# Design review: a nanobody against a DUF4168 domain-containing protein

Target, a DUF4168 domain-containing protein from Hymenobacteraceae: MKTILFSTCLFLALAFSASAQEAPKNDAVEKTSVSISRRMVQEMGLNEVDFIQVRNLNQERLQKAAQASRTYDNDPSSLETALREIDEEFETKLFRILSNRQLEAYAEFKLKPEGNFLSLVQQVSPKSKKKR

Starting nanobody, numbered sequentially: QVQLQESGGGLVQPGGSLRLSCAASGFTLSSFMLSWVRQAPGEGREWVSSITTSSGTTYYADSVKGRFTIARDNVKNTLYLLMDSLKSDDTAVYYCARLPTFGGDASISWGQGTQVTVSS

In silico complex, binder last:
Amino acid sequence: MKTILFSTCLFLALAFSASAQEAPKNDAVEKTSVSISRRMVQEMGLNEVDFIQVRNLNQERLQKAAQASRTYDNDPSSLETALREIDEEFETKLFRILSNRQLEAYAEFKLKPEGNFLSLVQQVSPKSKKKR
Amino acid sequence: QVQLQESGGGLVQPGGSLRLSCAASGFTLSSFMLSWVRQAPGEGREWVSSITTSSGTTYYADSVKGRFTIARDNVKNTLYLLMDSLKSDDTAVYYCARLPTFGGDASISWGQGTQVTVSS
Repeated sequence: MKTILFSTCLFLALAFSASAQEAPKNDAVEKTSVSISRRMVQEMGLNEVDFIQVRNLNQERLQKAAQASRTYDNDPSSLETALREIDEEFETKLFRILSNRQLEAYAEFKLKPEGNFLSLVQQVSPKSKKKR
Repeated sequence: QVQLQESGGGLVQPGGSLRLSCAASGFTLSSFMLSWVRQAPGEGREWVSSITTSSGTTYYADSVKGRFTIARDNVKNTLYLLMDSLKSDDTAVYYCARLPTFGGDASISWGQGTQVTVSS
């Protein structure tokens, strides 16, 4: 009856500690990307193909923003610079997808709190800053 | 009061070069991401190039990469597009655009365009 002892308690502990790799930020990025992209469909009248492209672009910028937040945790000036570059890269790619009318709708949406990139960044990195 | 004025377009032979200018007034050019966009006859608008506010990082469409250079002169408050090795496919009206700021200034501002014609 050795199967009980060797079992897996040790391996489960290892797997347990390995799962602490904290892939949760991928989950937050994915959820936030879907959410903001659905709002952009409503605000700009995106079709299904455009929605898929926009969701991928949002996932990319939010993934980069989460990484920048970790990298520049105690350096607000460098973080702001990184986030600005990330959002400008995103907007360059978005500019290639959207019609002129949709781009104007995007610009208007950006003025709203829920469309503001800095607000979105907080949704993907809240725990990294919880203390100060 | 925000204005963008393009100039420098014209008729040029294939393989030739042109420099487009976009003079900005009513805002500081370096505070905004800026783009060049073109529209060929019978086509939708096509993005050409962009330059960022921070490091001045430049981006190019694959169709122009290696031939076009976007540049910014903050003293003259002017954006440039240096076009080399021009092809007939580059024939279009070229527009400069000021994109919304990172901090939420809303509007995209467009110039009125300058015609580039590449013809033998």

Every structure and binding effect described here was predicted by computation rather than measured.

## 1. M33→W

With M33→W, the nanobody was predicted to bind more weakly than the starting design, the initial reference. The CDR1 methionine had rested against target E88. The candidate had no reliable pose, perhaps because tryptophan was too bulky there.

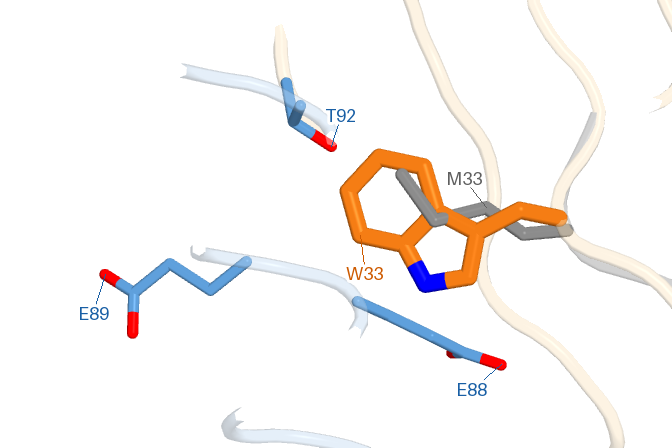
M33→W overlaid on the reference pose near target E88, E89 and T92, with the old side chain gray, the new one orange and target residues blue. In every panel, a dashed line is a polar contact in that particular model; the description keeps to bonds found in a majority of the models.

## 2. F102→E/A106→M

The modelled interface deteriorated with F102→E/A106→M in CDR3. F102 had nestled among target E80, L83, R84, D87, F117 and L118, whereas A106 only grazed target L111. No dependable pose emerged. Placing a carboxylate in that hydrophobic, partly acidic patch was the likelier cause, but neither edit was tested alone.

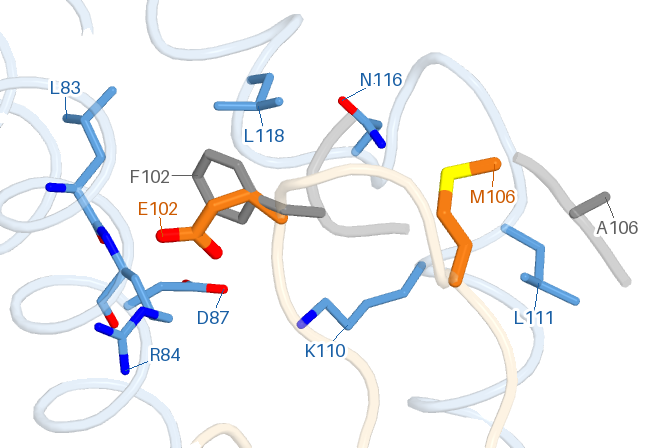
F102→E/A106→M with target L83, R84, D87, K110, L111, N116 and L118.

## 3. T52→Q

T52→Q in CDR2 weakened predicted binding. Threonine had lain against target E88, and the candidate could not be placed with confidence. The longer glutamine may not have fitted so close to the helix.

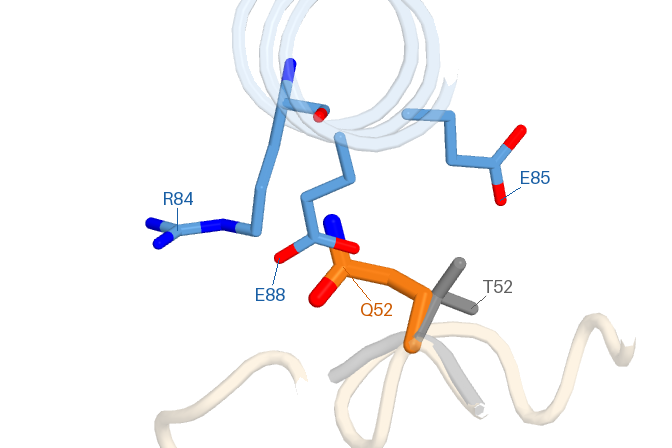
T52→Q overlaid on the reference pose near target R84, E85 and E88.

## 4. S55→Y

The S55→Y candidate was predicted to bind more tightly and became the reference. This CDR2 serine had lacked a steady contact, while tyrosine leaned on target T81 and E85, with a backbone hydrogen bond to the latter. Binder T52 and S54 also gained hydrogen bonds to target E85, suggesting that the ring settled the loop against the helix.

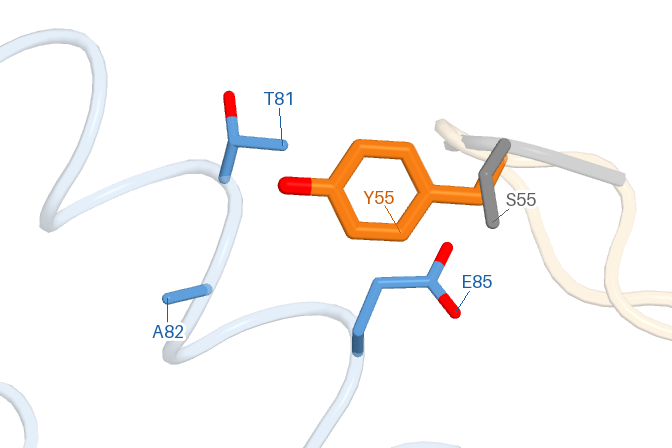
S55→Y beside target T81, A82 and E85.

## 5. T53→K

The modelled interface deteriorated sharply with T53→K. In CDR2, threonine had touched target R84 and hydrogen-bonded to target E88 through both backbone and side chain. Lysine gave no trustworthy pose; its long, charged chain probably could not replace the short-range hydroxyl bond.

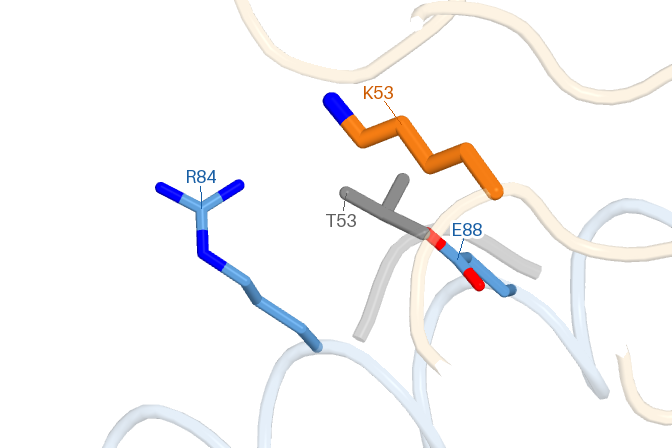
T53→K beside target R84 and E88.

## 6. I108→R

Predicted binding was far weaker after I108→R in CDR3. Isoleucine had met target A107, a small nonpolar residue that plausibly made a poor partner for a long, charged side chain. The candidate's pose was unresolved.

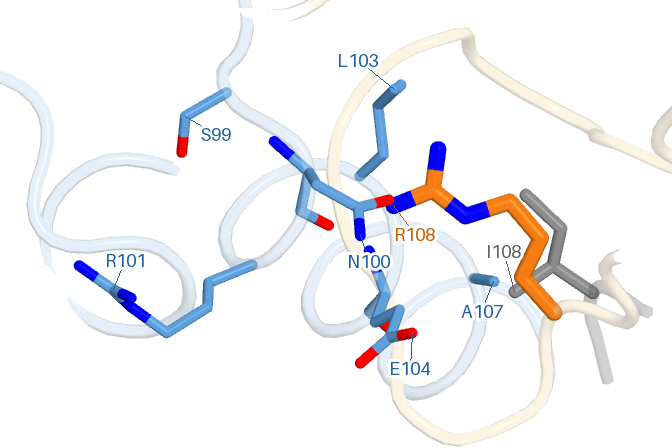
I108→R overlaid on the reference pose near target L103, E104 and A107.

## 7. Y55→V

With Y55→V, the nanobody was expected to bind much more weakly. No reliable pose was found. Short, branched valine presumably could not cover target T81 and E85 as the tyrosine ring had.

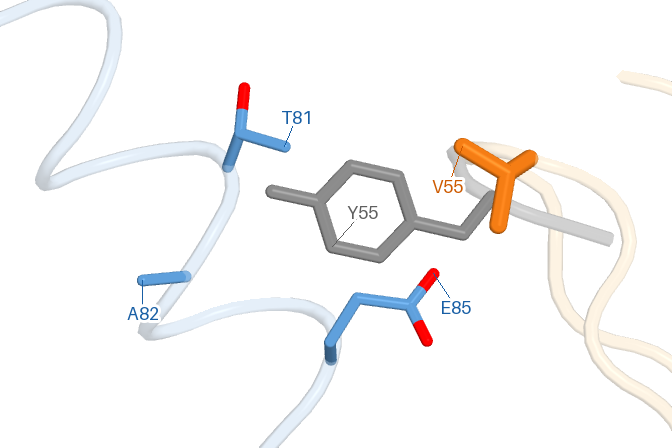
Y55→V overlaid on the reference pose near target T81, A82 and E85.

## 8. G104→F

G104→F made the modelled interface much worse. The CDR3 glycine had only brushed target K110 and L111, so lost contacts hardly explained the result, and the new pose was uncertain. The loop may have needed glycine's small size or flexibility.

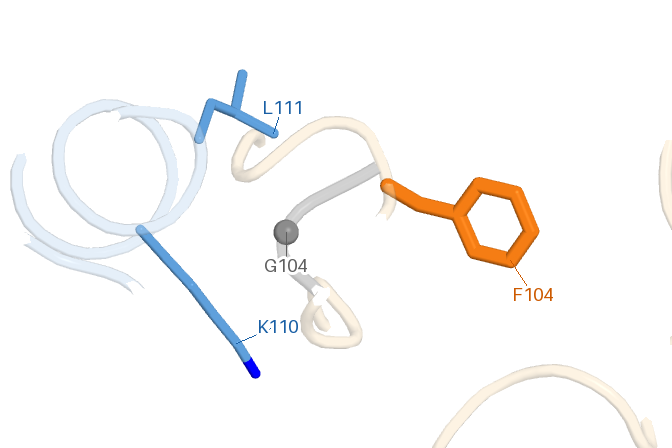
G104→F overlaid on the reference pose near target K110 and L111.

## 9. T53→E

The T53→E candidate was predicted to bind far more weakly. It lost the hydroxyl that had bonded to target E88 and had no dependable pose. Charge repulsion may have contributed, but lysine's similar result pointed to a need for a small hydrogen-bonding residue.

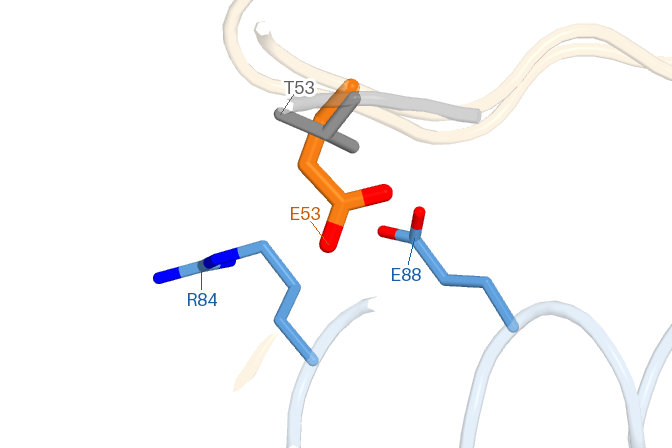
T53→E overlaid on the reference pose near target R84 and E88.

## 10. M33→H

M33→H improved the modelled interface and was carried forward. Methionine had touched target E88 and T92; histidine stayed against E88 and hydrogen-bonded to target E91 and T92. A compact polar ring seemed better matched to this polar helix face. Elsewhere, binder T57 gained a hydrogen bond to target E85, while binder S54 and Y60 lost their backbone bonds to the target.

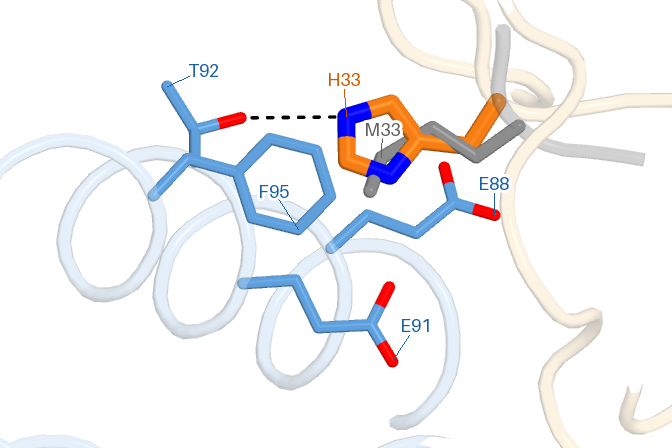
M33→H among target E88, E91, T92 and F95.

## 11. H33→R

Much weaker binding was predicted for H33→R. The ring that had bonded to target E91 and T92 was gone, and the complex could not be modelled reliably. Taken with the tryptophan result, this suggested that size mattered more here than complementing the nearby acids.

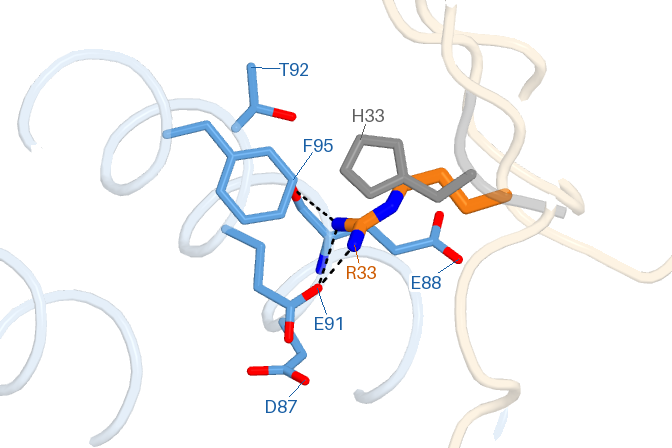
H33→R among target D87, E88, E91, T92 and F95.

## 12. T53→S/G103→R

The modelled interface improved with T53→S/G103→R, and both edits entered the reference. Serine preserved threonine's contact with target R84 and its hydrogen bonds to target E88. In CDR3, glycine had made no lasting contact, whereas arginine formed a salt bridge with target E80, made a backbone hydrogen bond to target N116 and lay against target L118.

Binder R45 also gained a salt bridge to target E104, while binder H33 lost its bond to target T92. The arginine's contacts offered a plausible explanation, but the edits were never separated.

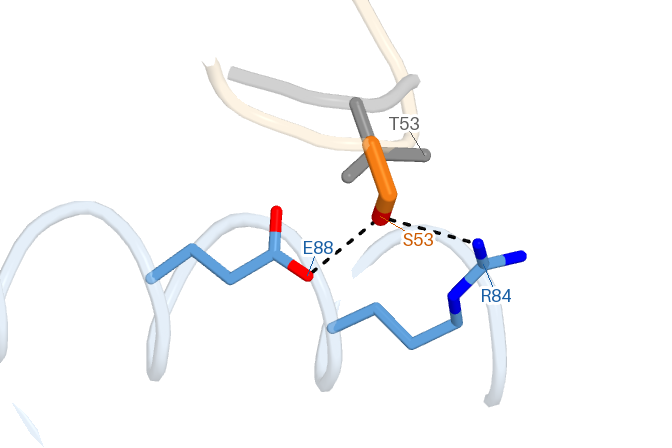
T53→S beside target R84 and E88.

## 13. Y59→T

Tighter binding was predicted for Y59→T in CDR2, which was kept. Both residues touched target T92, so the local contact did not explain the gain. The smaller side chain may have let the framework settle: binder W47 regained contact with target R96 and binder W110 reached target E104, although binder Y60 lost a backbone bond regained in the previous candidate.

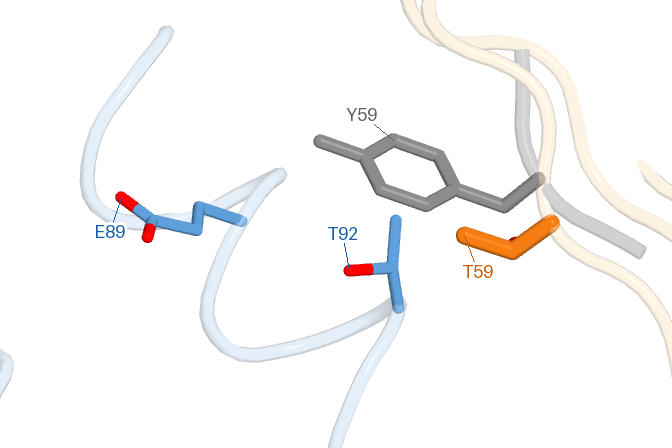
Y59→T beside target E89 and T92.

## 14. D105→P

D105→P caused a large deterioration in the modelled interface. Both residues merely skimmed target L111, but nearby in CDR3, F102 lost its backbone-to-backbone hydrogen bonds with target F117 and L118. Proline's rigidity probably distorted the loop, and contacts gained elsewhere did not compensate.

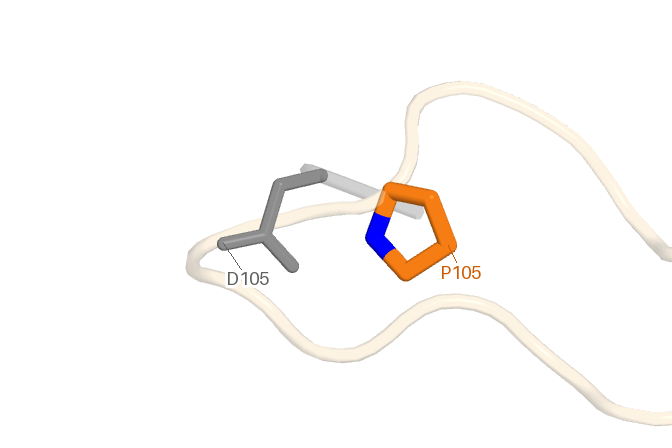
D105→P with the reference overlaid on the new pose and no target residue close enough to draw.

## 15. P100→A

With P100→A in CDR3, predicted binding became far weaker. Proline had fitted against target A107, K110 and L111, with a backbone hydrogen bond to K110; alanine scarcely reached target E91 and K110. The salt bridges from binder R45 and D62 to target E104 and R96 also disappeared, suggesting that the ring helped orient the whole nanobody.

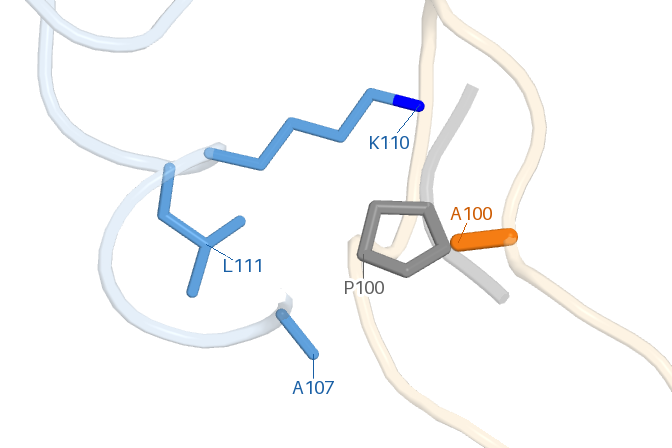
P100→A beside target A107, K110 and L111.

## 16. I108→P

I108→P left predicted binding essentially unchanged and was not kept. Proline maintained the contact with target A107 and added one with target L111. Set against the arginine result, this suggested that the position tolerated different compact, nonpolar shapes.

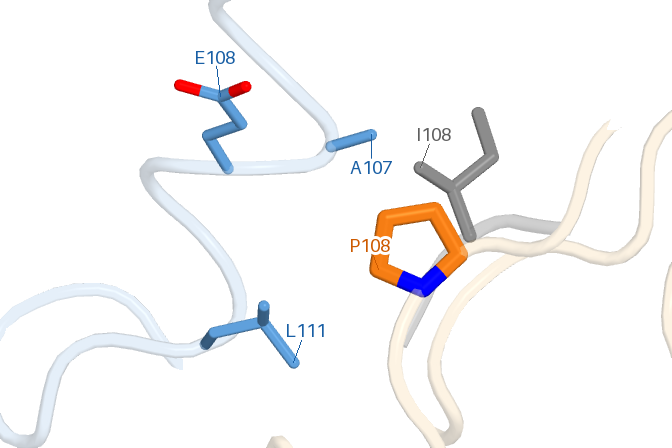
I108→P beside target A107, E108 and L111.

## 17. S50→T

The modelled interface deteriorated greatly with S50→T in CDR2. Serine had made only glancing contact with target F95, and the candidate yielded no reliable pose. The contacts left the cause unclear, though the extra methyl group may have crowded the site.

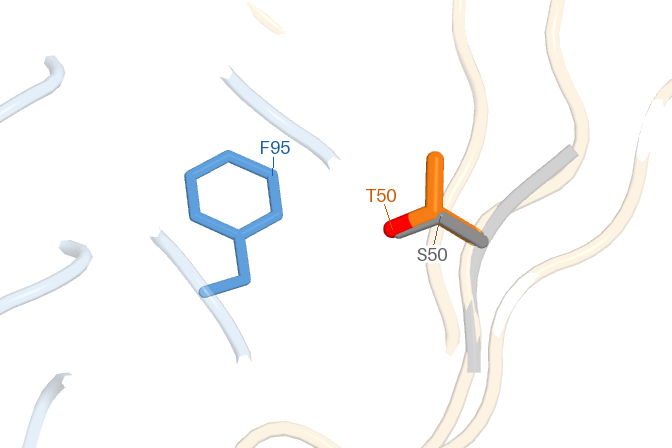
S50→T overlaid on the reference pose near target F95.

## The resulting design and what the predictions favored

Candidate 13 was the best overall, carrying M33→H/T53→S/Y59→T/S55→Y/G103→R. Its interface was modelled with confidence, and it was predicted to bind far more tightly than the starting design.

Final sequence: QVQLQESGGGLVQPGGSLRLSCAASGFTLSSFHLSWVRQAPGEGREWVSSITSSYGTTTYADSVKGRFTIARDNVKNTLYLLMDSLKSDDTAVYYCARLPTFRGDASISWGQGTQVTVSS

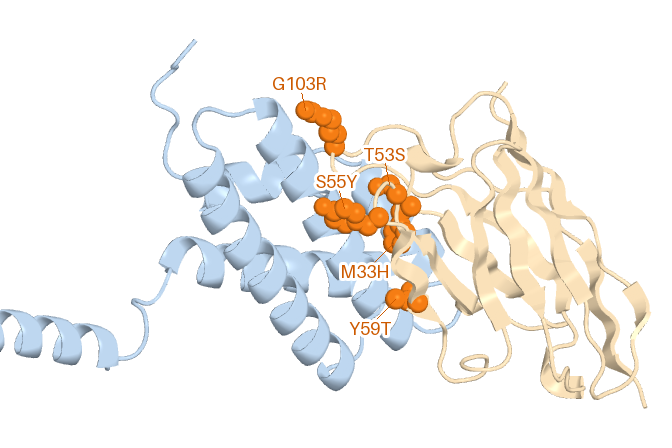
The final complex, with the target pale blue, the binder pale orange and side chains that differ from the start as orange spheres.

In CDR3, the predictions favored an aromatic F102 beside target L83, F117 and L118, and the P100 ring against target A107, K110 and L111. Binder position 108 suited a compact nonpolar residue. Binder R103 paired with target E80, though its benefit was not isolated.

Along the target's acidic helix, they favored histidine at binder position 33, a small hydroxyl residue at 53, tyrosine at 55 and threonine at 52 and 59. Binder W47 and L99 covered target F95, while binder R45 and D62 supplied salt bridges; these positions were never edited.

The predictions argued against larger residues at binder positions 50, 52 and 104, tryptophan or arginine at 33, long charged side chains at 53, valine at 55, alanine at 100, proline at 105, arginine at 108 and probably an acid at 102. Even beside the target's glutamates, fit appeared to matter more than positive charge.